Editing an antibody against a bacterial B12-binding domain-containing protein

The target, from a bacterial B12-binding domain-containing protein: MLIAKPGLDGHDKGAKVVVHALKEAGIEVLYTGLHKTIDEIVNTALEEDVDVIGLSVYSGAHLPLSKKLMEQLKENKLTDKLVLVGGNIPLGDVKVLKEYGVAEVFPVGAKLDEIIEFIKKRVGERNEKI

The starting antibody Fv, with heavy and light chains each numbered sequentially: VH: QVQLQESGAEVMKPGASVKISCKATGYTFKFYHLEWVKQRPGHGLEWIGEIFPYLGTAYYNEKFKGKATFTADTSSNTAYMQLSSLTSEDSAVYYCARVFLGEIYWGQGTTLTVSS VL: DIELTQSPATLSVTPGDSVSLSCRASQSVEKVVHWYQQKSHESPRLLIKYASESASGIPSRFSGSGSGTDFTLSINSVETEDFGMYFCQQIYSEPSTFGGGTKLEIK

Every structure and binding outcome here is a computational prediction, not a measurement.

Heavy Phe100, in CDR-H3, rests against target Met70, Lys74 and Gly101. If heavy Phe100Leu were made, would you predict a stronger or weaker binder?

Result: Much weaker, as modelled. No reliable bound arrangement emerges, suggesting that leucine cannot replace the broad aromatic ring.

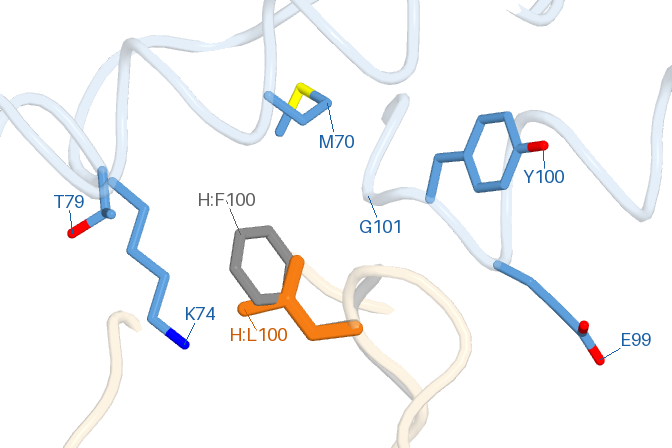
Heavy Phe100Leu, with the old side chain gray, the new one orange, and target residues including Met70, Lys74 and Gly101 blue. The close-ups each come from a single predicted structure, whose polar contacts are dashed; some don't hold up in repeat predictions, and the text doesn't count them.

Neighbouring heavy Leu101 touches target Met70 and Glu71 and makes backbone hydrogen bonds with Glu99 and Tyr100. How might heavy Leu101Val affect recognition?

Result: Predicted recognition suffers greatly, and the antibody's placement becomes uncertain. Shorter and branched nearer the backbone, valine may lose reach or distort the loop.

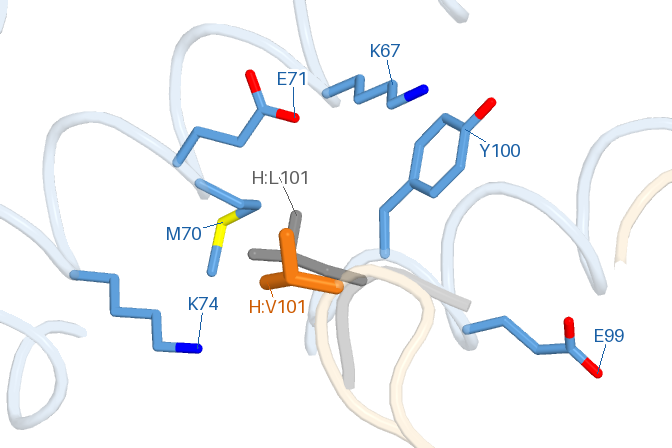
Heavy Leu101Val with target Met70, Glu71, Glu99 and Tyr100.

Light Tyr92, in CDR-L3, lies against target Gly92. If you tried light Tyr92Asp, what would you anticipate for binding?

Result: A predicted decline. Aspartate only grazes the glycine, probably because a small charged group covers exposed backbone less well than a flat ring.

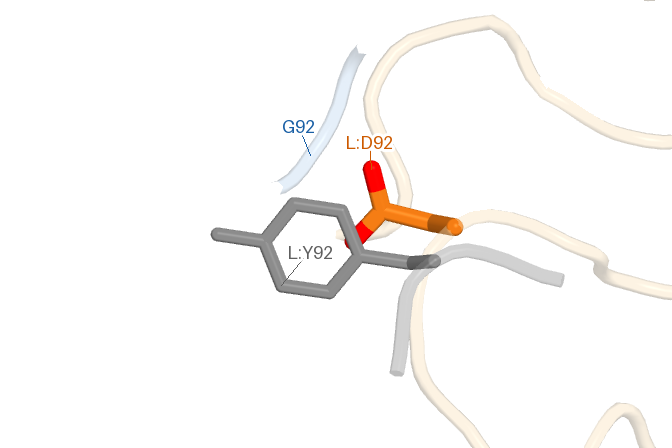
Light Tyr92Asp with target Gly92.

Heavy Leu55, in CDR-H2, contacts target Phe118 and Lys121. Should you expect heavy Leu55Phe to leave binding intact, or change it?

Result: Change it, for the better, in the prediction, so this becomes the current lead. Phenylalanine keeps target Phe118 and trades Lys121 for Arg122. Its ring plausibly suits both an aromatic neighbour and arginine's flat, charged group.

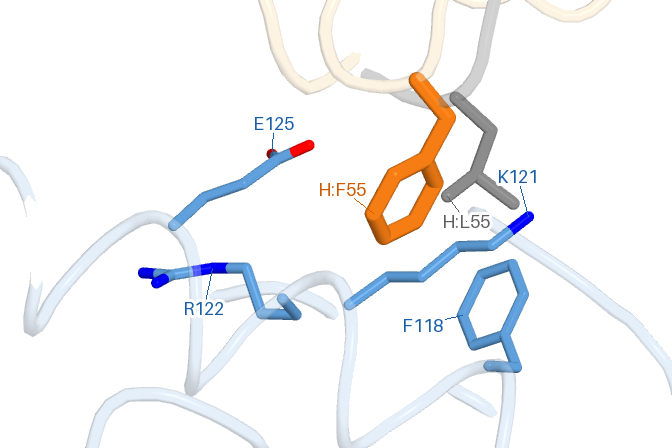
Heavy Leu55Phe with target Phe118, Lys121 and Arg122.

Light Glu94, in CDR-L3, has no consistent target contact. Is the effect of light Glu94Leu on predicted affinity positive, negative, or null?

Result: Strongly negative. No trustworthy complex is modelled, and the contacts do not explain why.

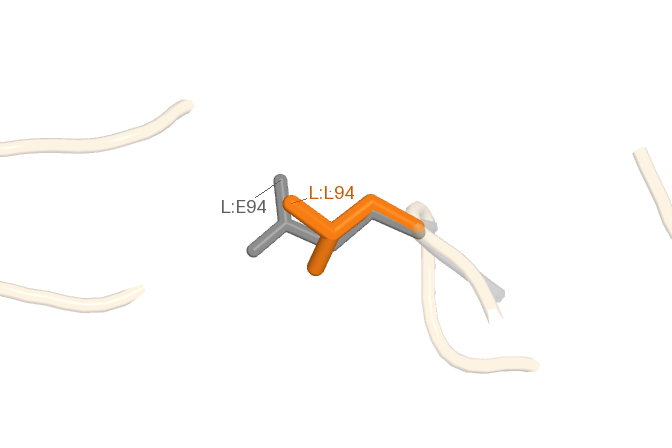
Light Glu94Leu, laid onto the earlier design's pose.

Adjacent light Pro95 also lacks a lasting target contact. Would you call the light Pro95Ser variant a stronger or weaker binder?

Result: Stronger, as computed, and the edit joins the current lead. Serine does not engage the target either. Elsewhere, heavy Tyr54 gains a hydrogen bond to target Arg126's backbone, while heavy His33 swaps its bond to target Ala103's backbone for packing. The benefit may be indirect, through a less constrained loop.

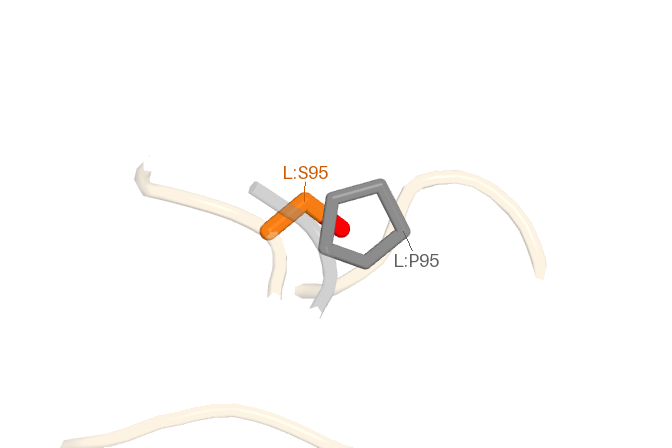
Light Pro95Ser, with no target residue close enough to draw.

In the current lead, light Glu94 brushes target Val94 and Lys95. How might light Glu94Leu affect recognition in this setting?

Result: Predicted recognition looks essentially the same, so glutamate stays. Leucine nestles against target Leu91, Val94 and Lys95, while heavy Tyr54 loses its bond to target Arg126's backbone. Only light Ser95 distinguishes this from the earlier attempt, so it may let the loop accommodate leucine.

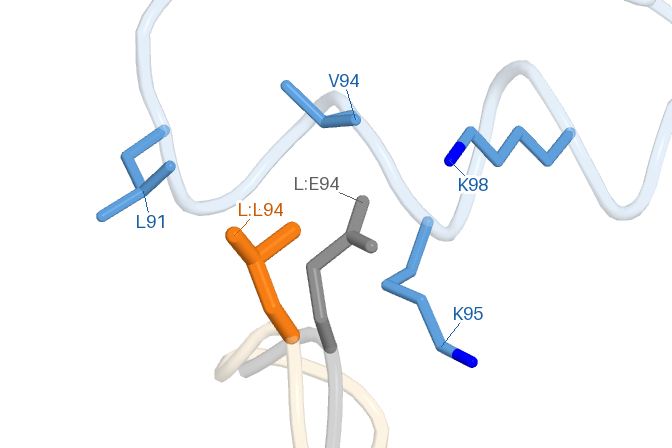
Light Glu94Leu with target Leu91, Val94, Lys95 and Lys98.

Heavy Phe52, in CDR-H2, sits against target Leu82 and Ala103. What outcome would you anticipate from heavy Phe52Trp?

Result: A steep decline in predicted binding, with no dependable placement on the target. Tryptophan's double ring may be too bulky here.

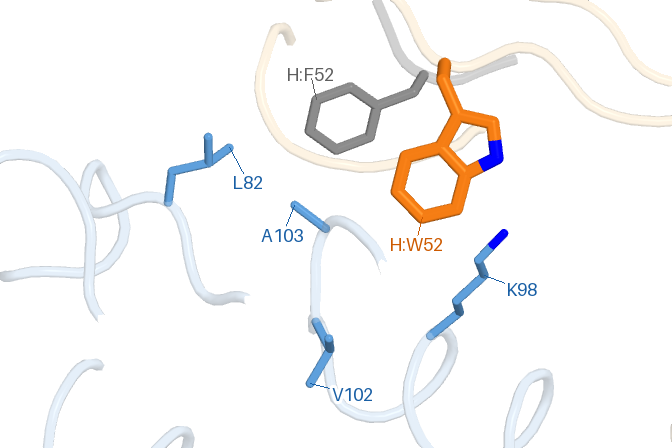
Heavy Phe52Trp with target Leu82, Lys98, Val102 and Ala103.

Heavy Tyr32, in CDR-H1, hydrogen-bonds to target Thr79's backbone and touches Gly101. Should heavy Tyr32Leu leave binding intact, or change it?

Result: Predicted binding changes for the better, and the edit is carried forward. Leucine keeps the glycine contact but gives up the hydrogen bond. Heavy Thr28 now bonds to target Thr79, while heavy Tyr54 loses its bond to target Arg126's backbone. The smaller side chain may let CDR-H1 settle more comfortably.

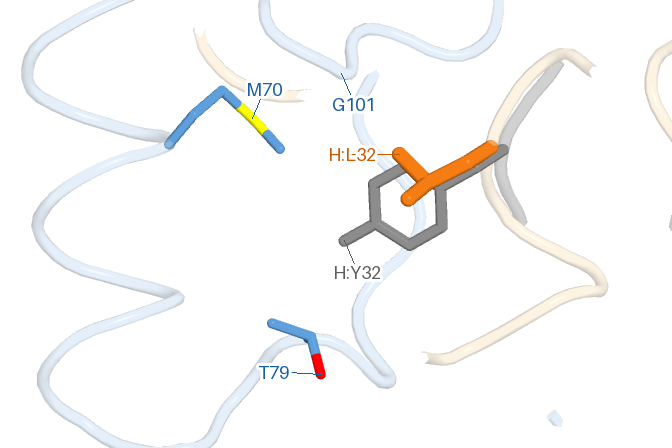
Heavy Tyr32Leu with target Met70, Thr79 and Gly101.

Light Glu30, in CDR-L1, lies near another negative charge, target Asp93. Is the effect of light Glu30Ser on computed affinity positive, negative, or null?

Result: Roughly null, and the current lead stands. Serine removes the charge without finding a partner, suggesting that the repulsion costs little.

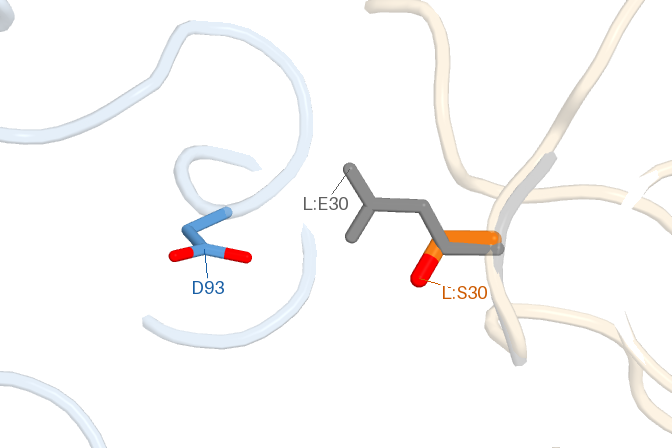
Light Glu30Ser with target Asp93.

Heavy Gly102, in CDR-H3, just reaches target Glu99. If heavy Gly102Arg were made, would you expect a stronger or weaker binder?

Result: Far weaker in the prediction, which yields no convincing complex. The loop may need glycine's flexibility or lack room for arginine.

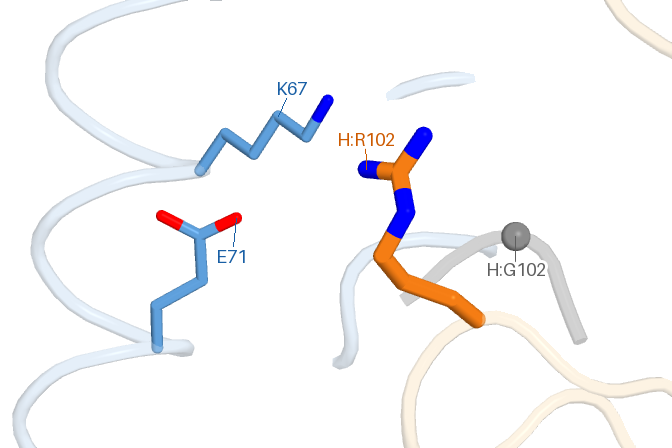
Heavy Gly102Arg, laid onto the earlier design's pose, with target Lys67 and Glu71.

Light Tyr92 still rests on target Gly92. What would light Tyr92His do to recognition?

Result: Modelled recognition looks about the same, and tyrosine stays. Histidine preserves the contact that aspartate largely loses, supporting the idea that a flat ring is what matters.

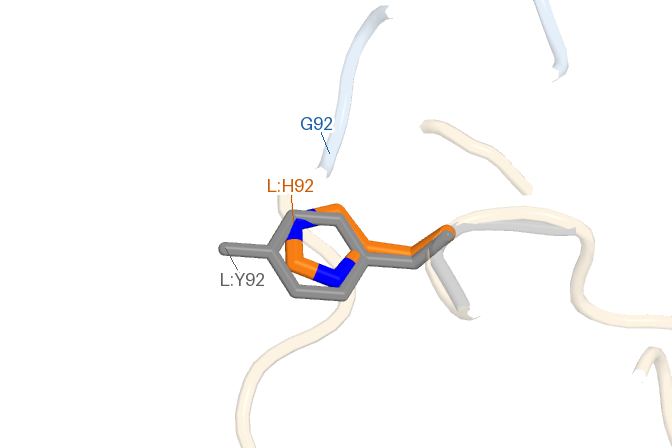
Light Tyr92His with target Gly92.

Heavy Tyr54, in CDR-H2, now hydrogen-bonds to target Arg126 and leans on both it and Ile130. If you tried heavy Tyr54Glu, what would you anticipate?

Result: A decline in predicted binding. Glutamate forms a salt bridge with target Arg122 but approaches negatively charged Glu125. Heavy Phe31 and Phe55 shift their packing, and heavy Glu50 loses its salt bridge to target Lys98. The new charge pair apparently cannot repay these disturbances and the missing ring.

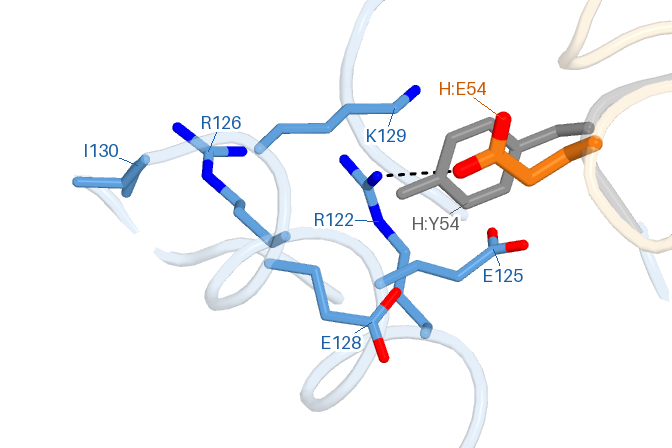
Heavy Tyr54Glu with target Arg122, Glu125, Arg126 and Ile130.

Light Glu30 remains near target Asp93. Should you expect light Glu30Tyr to leave binding intact, or change it?

Result: Leave it intact, as predicted, and the edit is not kept. Like serine, tyrosine finds no regular partner, so this position seems peripheral.

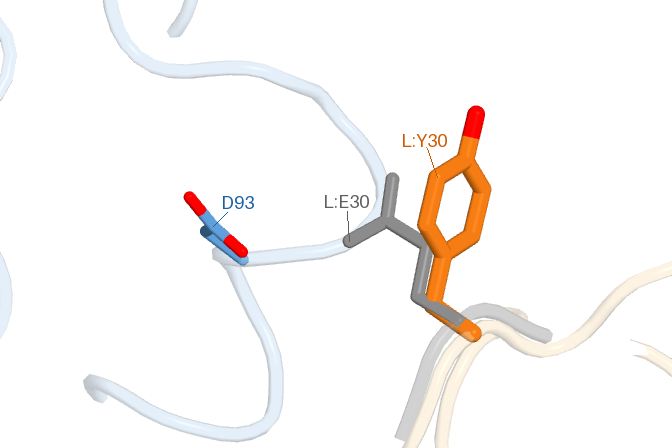
Light Glu30Tyr with target Asp93.

Heavy Thr28, in CDR-H1, hydrogen-bonds to target Thr79. Is the effect of heavy Thr28His on modelled affinity positive, negative, or null?

Result: About null, so threonine stays. Histidine replaces the bond with packing against target Thr79 and Asp80. Heavy Tyr54 picks up target Leu82, while heavy Phe31 loses target Lys81. The exchanges may cancel.

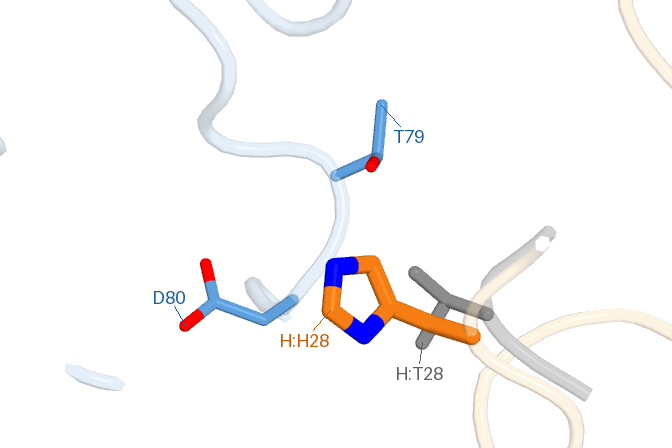
Heavy Thr28His with target Thr79 and Asp80.

With heavy Thr28 still bonded to target Thr79, would heavy Thr28Asn give a stronger or weaker binder?

Result: Neither; predicted binding is comparable, and the current lead stands. Asparagine bonds to target Thr79's backbone, while heavy Leu32 loses contact with target Gly101. Several polar side chains seem to serve here.

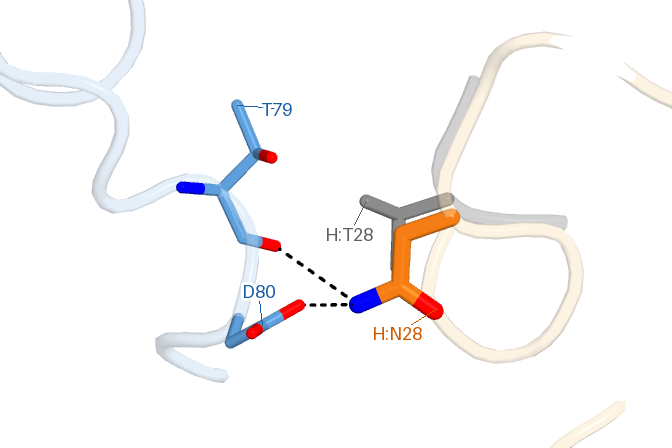
Heavy Thr28Asn with target Thr79 and Asp80.

The best design combines heavy Tyr32Leu, heavy Leu55Phe and light Pro95Ser, and is predicted to bind far better than the start, with a confidently modelled interface: VH: QVQLQESGAEVMKPGASVKISCKATGYTFKFLHLEWVKQRPGHGLEWIGEIFPYFGTAYYNEKFKGKATFTADTSSNTAYMQLSSLTSEDSAVYYCARVFLGEIYWGQGTTLTVSS VL: DIELTQSPATLSVTPGDSVSLSCRASQSVEKVVHWYQQKSHESPRLLIKYASESASGIPSRFSGSGSGTDFTLSINSVETEDFGMYFCQQIYSESSTFGGGTKLEIK

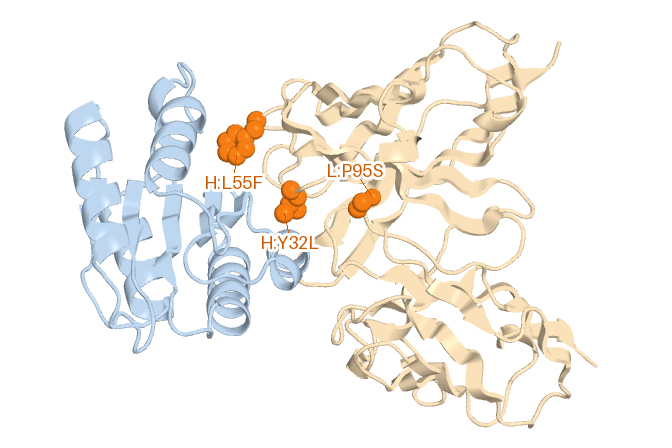
The whole final complex, with the target pale blue, the binder pale orange and side chains that differ from the start as orange spheres.

Against this target, the predictions favor closely fitted hydrophobic side chains. Heavy Phe100 and Leu101 cover target Met70 and Lys74, and leucine is preferred to tyrosine at heavy 32, against target Gly101. CDR-H2 suits single aromatic rings: heavy Phe52 on target Leu82 and Ala103, heavy Tyr54 on target Arg126 and Ile130, and heavy Phe55 on target Phe118 and Arg122. A ring at light 92 and serine at light 95 are also favored.

Polar contacts complete the modelled interface, though no trial edits these partners: heavy Glu50 pairs with target Lys95 and Lys98, and light His34 and Tyr50 hydrogen-bond to target Glu99.

Light 30 and heavy 28 tolerate the alternatives tried. The predictions argue against shrinking heavy 100 or 101, adding bulk at heavy 52 or 102, replacing the rings at heavy 54 or light 92 with acids, and placing leucine at light 94 while proline follows it.